The target is an SH3b domain-containing protein from Lymnaeoidea, or possibly one domain of it: MWSYALISLVAVVNAALVKENIHGGECVCTNTAGVNARDAAGTSSHVTEVLASGTCAKINGGILTADGYTWYQLQYAGKLIWVAGNYLDVHDQQSCSGQCPAASRAMACALLEKANAGVLSLARVHPSGVQDNAFAYNNIRDMCNGLKASRSHYSCSTCPTGTPGGTVCLTHDLLAYLTALVSKGHVIVNELAGACHTCGSRHYNGQAVDLHNDARSTEYLQTCTAMHGWGQNEGDHIHCQFYD

The starting design is a 76-residue minibinder: MLSVENLKLAEELLKKAKKYYKEGKAEELYKVLQEFSKIDTSKFSEEQLKKYELYKEVAKAYMLIYEIEQKFKKKK

Predicted complex (target, then binder):
Amino acid sequence: MWSYALISLVAVVNAALVKENIHGGECVCTNTAGVNARDAAGTSSHVTEVLASGTCAKINGGILTADGYTWYQLQYAGKLIWVAGNYLDVHDQQSCSGQCPAASRAMACALLEKANAGVLSLARVHPSGVQDNAFAYNNIRDMCNGLKASRSHYSCSTCPTGTPGGTVCLTHDLLAYLTALVSKGHVIVNELAGACHTCGSRHYNGQAVDLHNDARSTEYLQTCTAMHGWGQNEGDHIHCQFYD
Amino acid sequence: MLSVENLKLAEELLKKAKKYYKEGKAEELYKVLQEFSKIDTSKFSEEQLKKYELYKEVAKAYMLIYEIEQKFKKKK
Repeated sequence: MWSYALISLVAVVNAALVKENIHGGECVCTNTAGVNARDAAGTSSHVTEVLASGTCAKINGGILTADGYTWYQLQYAGKLIWVAGNYLDVHDQQSCSGQCPAASRAMACALLEKANAGVLSLARVHPSGVQDNAFAYNNIRDMCNGLKASRSHYSCSTCPTGTPGGTVCLTHDLLAYLTALVSKGHVIVNELAGACHTCGSRHYNGQAVDLHNDARSTEYLQTCTAMHGWGQNEGDHIHCQFYD
Repeated sequence: MLSVENLKLAEELLKKAKKYYKEGKAEELYKVLQEFSKIDTSKFSEEQLKKYELYKEVAKAYMLIYEIEQKFKKKK
């Protein structure tokens, strides 16, 4: 009787995980915070990572019962993990396609290393003064740590309906561009996925960067074009965006 | 006239560098980087030299990015 009510909640409700319906390749996401990812089935197995709510991964096909749980083997971040099934719901495949590529993570970690060494400056503020997790520094840090970059969520003059919030992968071409610039000298990054832009901005797609305007500004624009981006001097900063 | 042709060669080398990087062809990418040193820049104007250096540096960046990716894979 009530099975049809779950379909009417398409944006929220997902199918319960039932082992008899699992054949491998299904997308599942954690339904609560603090979910242990383990190297084997069982509550005594080593915890390799603690997963946040809404963490998605594809089922690899391993299923075991142990310690009162059904454990599922998942493909997560290039490795296999085991998670108790009561903390997982089935989601559509689109939910699992949001994992950031390993190449993008590799570049984010290299950029974070440069930032911590003082050869790259990543902003820790927004011009608005709003405090959130979407500062340029936090975007790069989180990408390196296997998380998506946060986007700001507040109303502002260029997006009165509110910036999107949520998360996004910083794209390969954007990160390659920053890597190329940093290899030649100091760069100051004002914004990546955060802060106030137009509501449909490429910043919120993880495809754009605002750089502090300085003596290298012509080089920033020329490198942007040479790497197949589109750039513009916007007065107080240099904007470069990509389309991957 | 020769300088225009040589700058065009540098631009073509950059395109090859991006292509070989995307295809994962590290040996070919390395050879492309070596080809930049063979381009005669002695007749370049200041503007041509700036473009040549830009192309060479962007091509080198693709190799650097490849190396970052390989190091990351080995850490895993």

Every structure and effect on binding described here is a computer prediction, and none has been measured.

What happens when the binder gets both L54V and I68V? In its third helix, L54 rests against the target's Q222 and T223, and I68 against A106 and A110. This mutant is predicted to bind far worse than the starting design, and no reliable bound structure emerges. Valine is a carbon shorter than either residue, so it may leave gaps, though either change could be responsible.

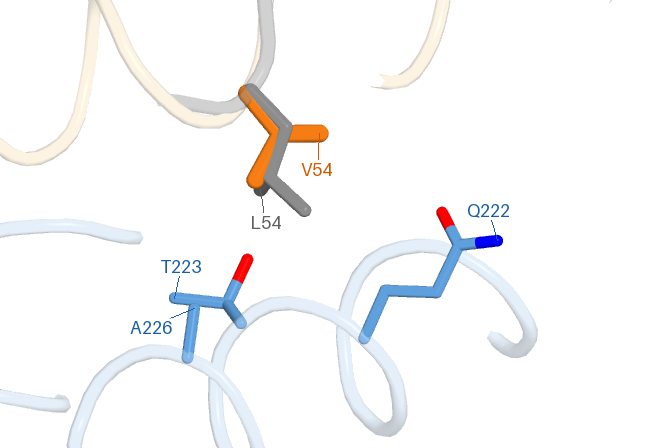
L54V near target Q222, T223 and A226, with the mutant laid onto the parent's pose (old side chain gray, new one orange, target residues blue). In every panel, a dashed line is a polar contact in that particular model; the text goes by what most predictions agree on, which may be fewer bonds.

How about A61V with F72Q? The binder's A61 sits against target A180, while F72 covers R105 and A106. Predicted binding is greatly reduced, and the binder's placement becomes uncertain. Valine could crowd a spot sized for alanine, or polar glutamine could be a poor substitute for an aromatic ring.

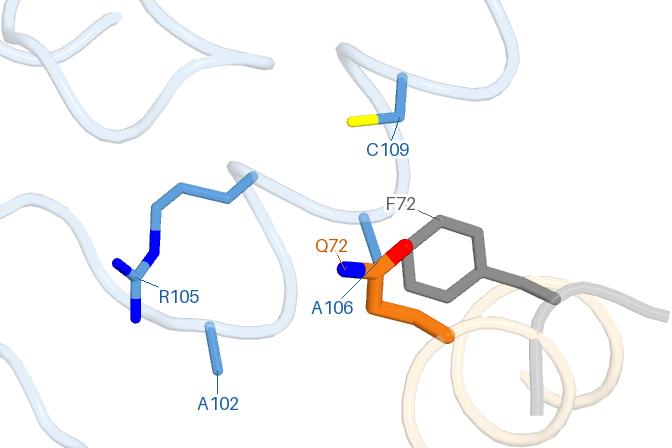
F72Q beside target A102, R105, A106 and C109.

What does L54F do alongside I68V? These again replace the leucine on target Q222 and T223 and the isoleucine on A106 and A110. The mutant ranks far worse, with no dependable pose. Both a smaller and a larger residue have now fared badly at 54, but always together with I68V, which makes the shared change a suspect.

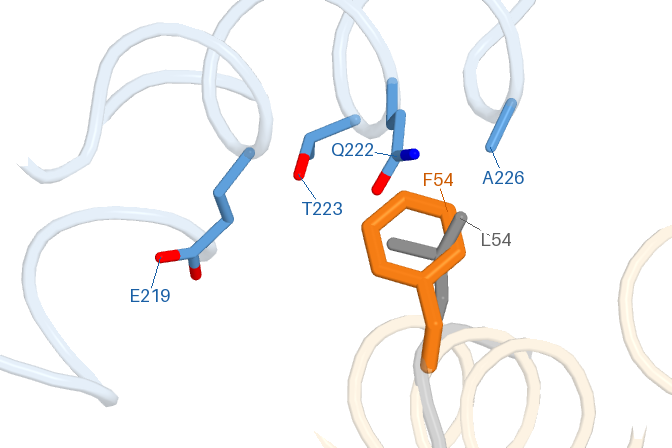
L54F with target E219, Q222, T223 and A226.

What if the binder takes Y62S and F72N? Y62 lies against target M227, and F72 against R105 and A106. The pair is predicted to be very harmful, and the model cannot settle on a complex. Swapping both rings for small polar groups probably gives up much of the buried nonpolar surface, though we can't say which ring matters more.

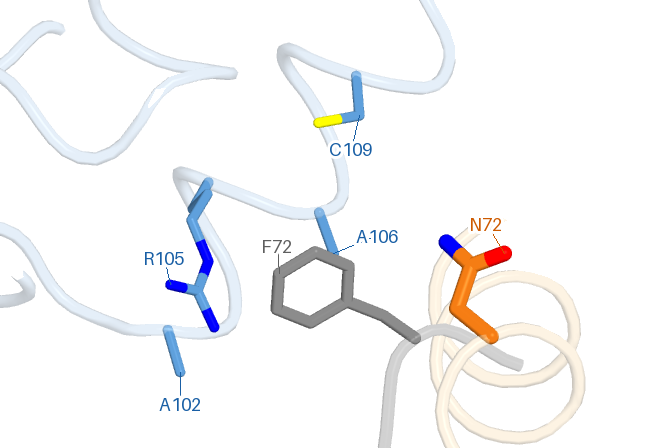
F72N next to target A102, R105, A106 and C109.

What does I68V do alone? The isoleucine contacts target A106 and A110. This mutant is predicted to bind far worse, again without a trustworthy pose. Alanines offer little side chain to meet, so the binder probably has to supply the reach, and even one carbon appears to matter. I68V is enough to account for both earlier results that included it, leaving the effects of L54V and L54F unknown.

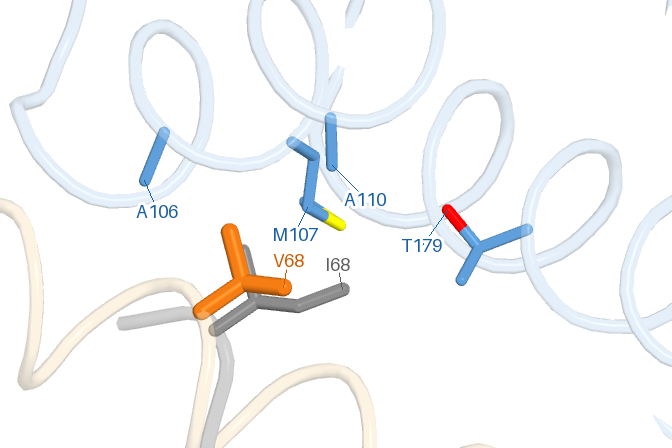
I68V among target A106, M107, A110 and T179.

What about K18R, in the binder's first helix? The lysine leans on target H228. Predicted binding is improved, and this mutant replaces the starting design as the parent, the design that further changes build on. R18 still lies against H228, but also hydrogen-bonds to it and forms a salt bridge with target D173. Elsewhere, binder E69 gains a hydrogen bond to target H172. Arginine keeps the positive charge while offering a broad tip with more hydrogen-bond donors, which likely lets it engage D173 and H228 together.

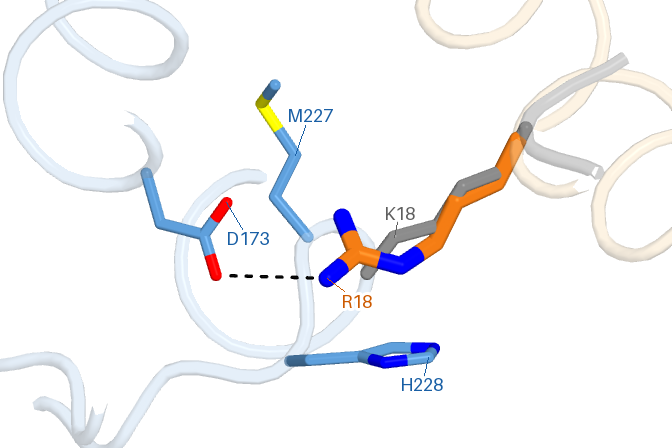
K18R with target D173, M227 and H228.

How does the new parent respond to E57I and I68L? Its E57 rests on target K184, and I68 on A106 and A110. The mutant ranks far worse and has no convincing bound arrangement. Leucine matches isoleucine in size but branches differently, so position 68 may be sensitive to shape. Removing a negative charge beside K184 could also contribute.

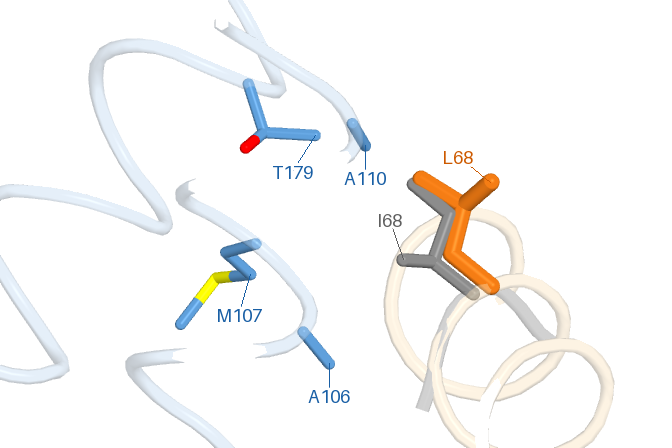
I68L near target A106, M107, A110 and T179, with the mutant placed on the parent's pose.

What comes of combining K51L and L54I? Binder K51 has no lasting contact with the target, and L54 in this parent touches Q222 and A226. The mutant is predicted to bind far better and becomes the parent. L51 just grazes Q222, while I54 lies against E219 and Q222. Binder Y55 now meets target A226, although a salt bridge from binder K22 to target D173 disappears. This end of the helix may seat more snugly, but the modest contact shifts don't fully explain so large a gain, and neither change can take sole credit.

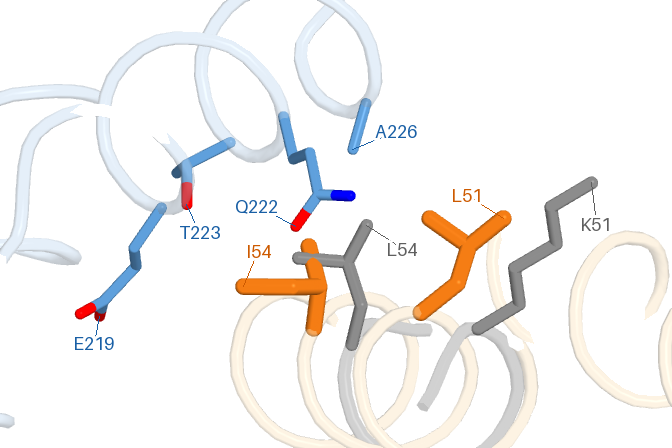
L54I and K51L beside target E219, Q222, T223 and A226.

What is the effect of A26G with E57N? A26, in the binder's second helix, makes no regular contact with the target, and E57 sits against target K184. Predicted binding is essentially unchanged, so the parent stays. G26 remains out of contact, N57 still touches K184, and binder L64 comes to rest on target T179. Position 57 apparently does not need a negative charge.

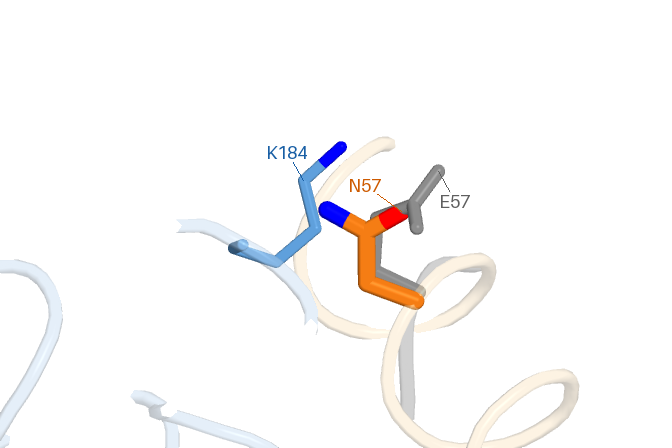
E57N next to target K184.

And L14N with I65A? Binder L14 only brushes target A226, whereas I65 nestles among M107, A176 and T179. The combination is predicted to be very harmful. N14 hydrogen-bonds to the backbone of A226, but A65 keeps only a faint contact with M107. Binder R18 loses its hydrogen bond to H228, while the K22 salt bridge and the L64 contact with T179 reappear. Hollowing out a hydrophobic site at 65 is a plausible cause, though asparagine at 14 might also disturb the binder's own packing.

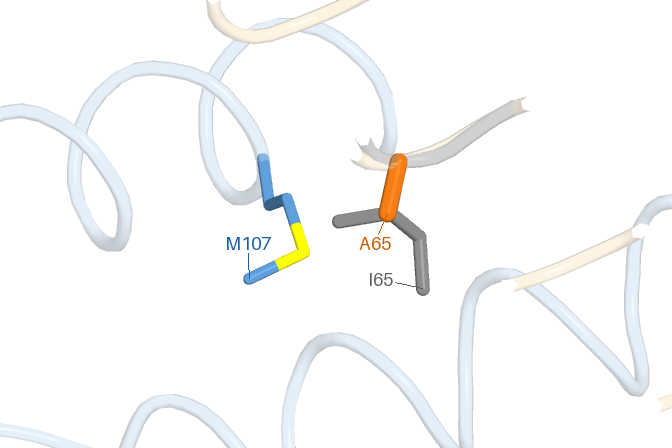
I65A near target M107, with the parent binder laid onto the mutant's pose.

How do I54F and E69H fare? Binder I54 contacts target E219 and Q222, and E69 touches A103 and hydrogen-bonds to H172. Predicted binding is sharply reduced, with no well-defined complex. A phenyl ring may be too bulky at 54, or histidine may be unable to stand in for glutamate as the partner of H172.

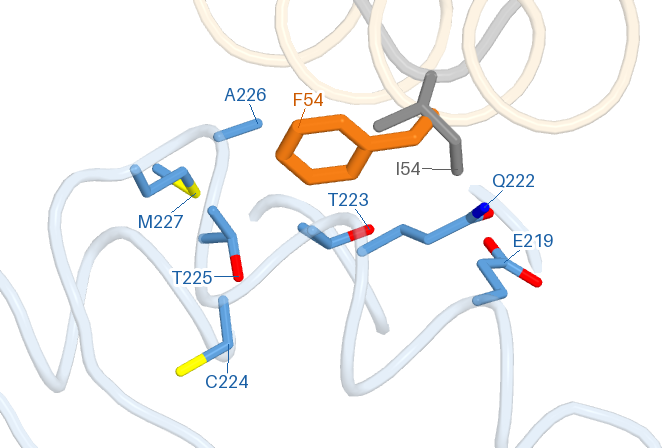
I54F with target E219 and Q222 through M227, with the mutant laid onto the parent's pose.

What happens with Y55I and V58Y? The binder's Y55 lies on target A226, and V58 on M227. This mutant ranks far worse, and it docks in a different way. I55 has no persistent target contact, while Y58 lands on A102, R105 and A106, the patch F72 occupies in the parent. Tyrosine may not fit in the valine's place, and losing the ring at 55 may further weaken the original arrangement.

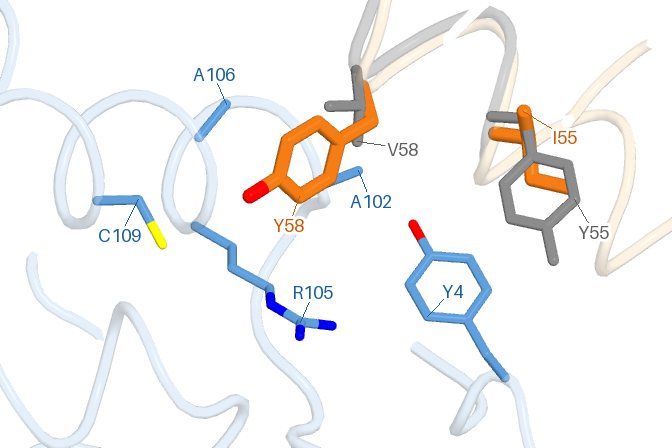
V58Y and Y55I with target Y4, A102, R105, A106 and C109, with the parent binder placed on the mutant's pose.

What about V58I paired with F72K? Binder V58 meets target M227, and F72 now spans A102, R105 and A106. The mutant is predicted to bind far worse, and its position on the target is unresolved. Lysine removes the ring and would put a positive charge near R105, while the extra carbon at 58 could cause crowding. Each replacement of F72 has come with a steep drop, but always alongside another change.

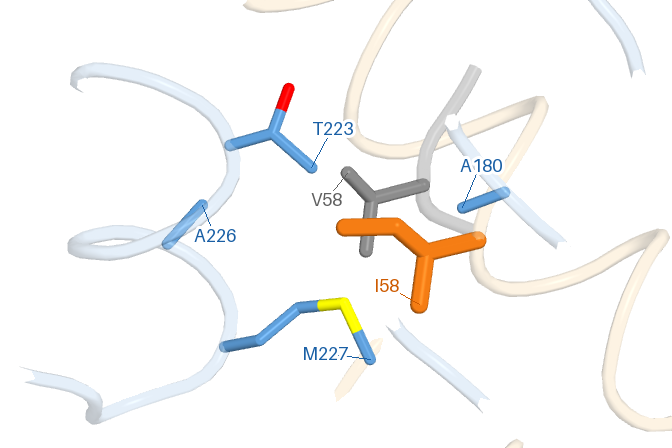
V58I among target A180, T223, A226 and M227.

What does E57N do together with K60E? Binder E57 touches target K184, while K60, about a helical turn away, has no consistent target contact. The pair is predicted to be helpful, and both changes enter the parent. N57 stays against K184, E60 forms a salt bridge with it, and binder L64 settles on target T179. E57N and the L64 contact appeared earlier without a gain, which points toward the charge reversal at 60, although K60E is never tested alone. Position 60 seems better placed than 57 to pair an acid with this lysine.

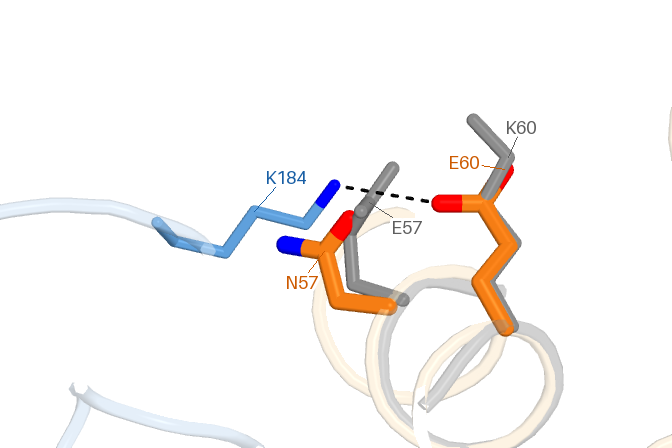
E57N and K60E beside target K184.

How does this parent take R18Y and I65V? Its R18 has the salt bridge to target D173 and the hydrogen bond to H228, and I65 contacts M107, A176 and T179. The mutant ranks worse. Y18 still lies on H228 but makes neither polar interaction, and binder K22 pairs with D173 instead. V65 keeps the same neighbors, while binder F72 loses touch with target A102. The missing arginine interactions are a likely cost, though valine may also fill its site less well.

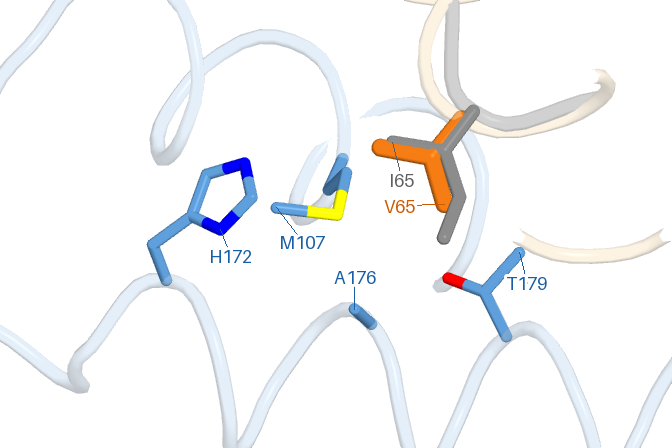
V65, from the I65V change, among target M107, H172, A176 and T179.

What do E23Q and K50F bring? Neither binder residue has a stable contact with the target in the parent. The pair is predicted to be harmless but no real help, and it is not kept. Q23 stays off the interface, F50 lies across target T218, E219 and Q222, and binder L51 rests on Q222. The added contacts may be worth little, or E23Q may offset them.

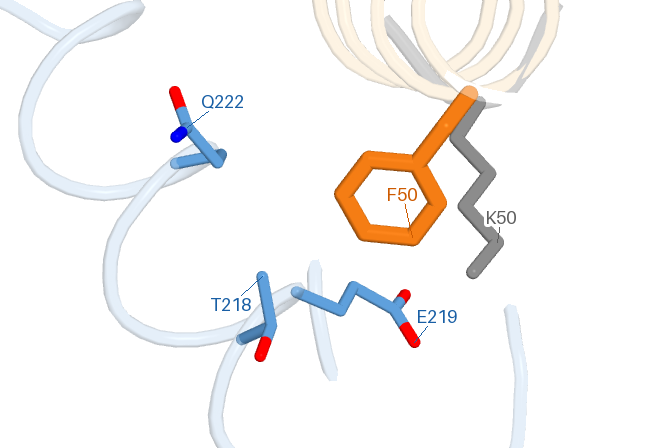
K50F, from the double mutant, with target T218, E219 and Q222.

And K50F by itself? Again it replaces a lysine that does not regularly reach the target. Predicted binding is about unchanged, so the parent is retained. F50 makes the same contacts with T218, E219 and Q222, so E23Q was evidently not hiding a benefit. A ring laid on this polar edge probably buries too little hydrophobic surface to matter.

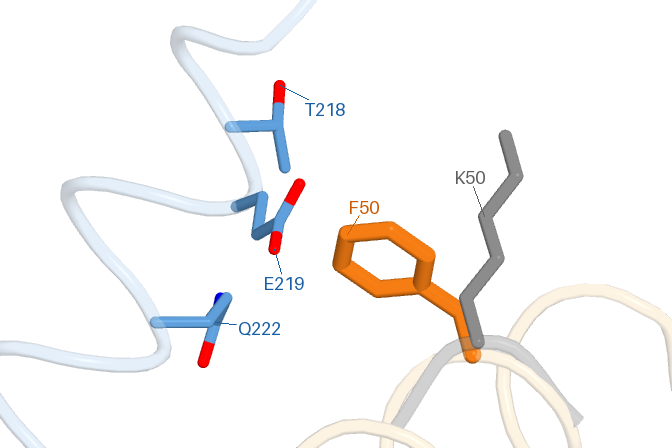
K50F, as a single change, with target T218, E219 and Q222.

The best design overall carries K18R, K51L, L54I, E57N and K60E. It is predicted to bind far better than the starting design, with a confidently modelled interface.

Its sequence is: MLSVENLKLAEELLKKARKYYKEGKAEELYKVLQEFSKIDTSKFSEEQLKLYEIYKNVAEAYMLIYEIEQKFKKKK

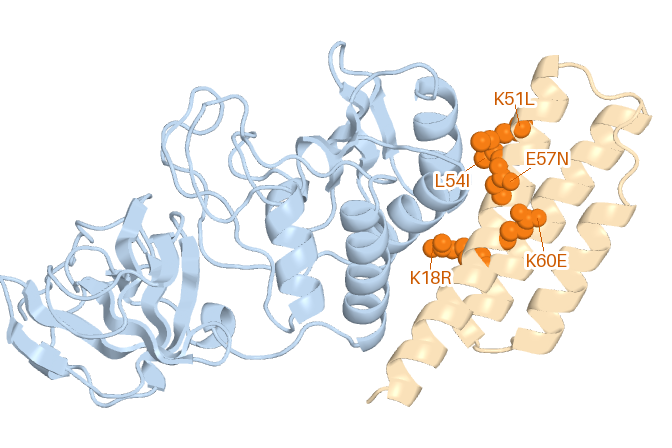
The final complex, with the target in pale blue, the binder in pale orange and side chains that differ from the start as orange spheres.

For this target, the predictions favor a helix of closely fitted, mostly hydrophobic side chains laid across an alanine-rich surface. The clearest requirement is isoleucine at binder position 68, against target A106 and A110. Paired changes also suggest keeping an aromatic ring at 72 over A102, R105 and A106, isoleucine at 65 among M107, A176 and T179, alanine at 61 opposite A180, and valine at 58 and tyrosine at 62 against M227. Toward the start of that helix, L51 and I54 are favored together near target Q222, with Y55 on A226.

Around this core, the predictions favor well-placed polar partners: arginine at binder position 18 for target D173 and H228, and probably glutamate at 60 for K184, with asparagine acceptable at 57. Binder Y21 and E69 sit by target H172, though their separate importance is untested. The changes to avoid are shortening 68 and, less certainly, trimming 65, enlarging 54, 58 or 61, or replacing the interface rings with polar residues. Extra contact at the rim, as with F50, brings no predicted gain on its own.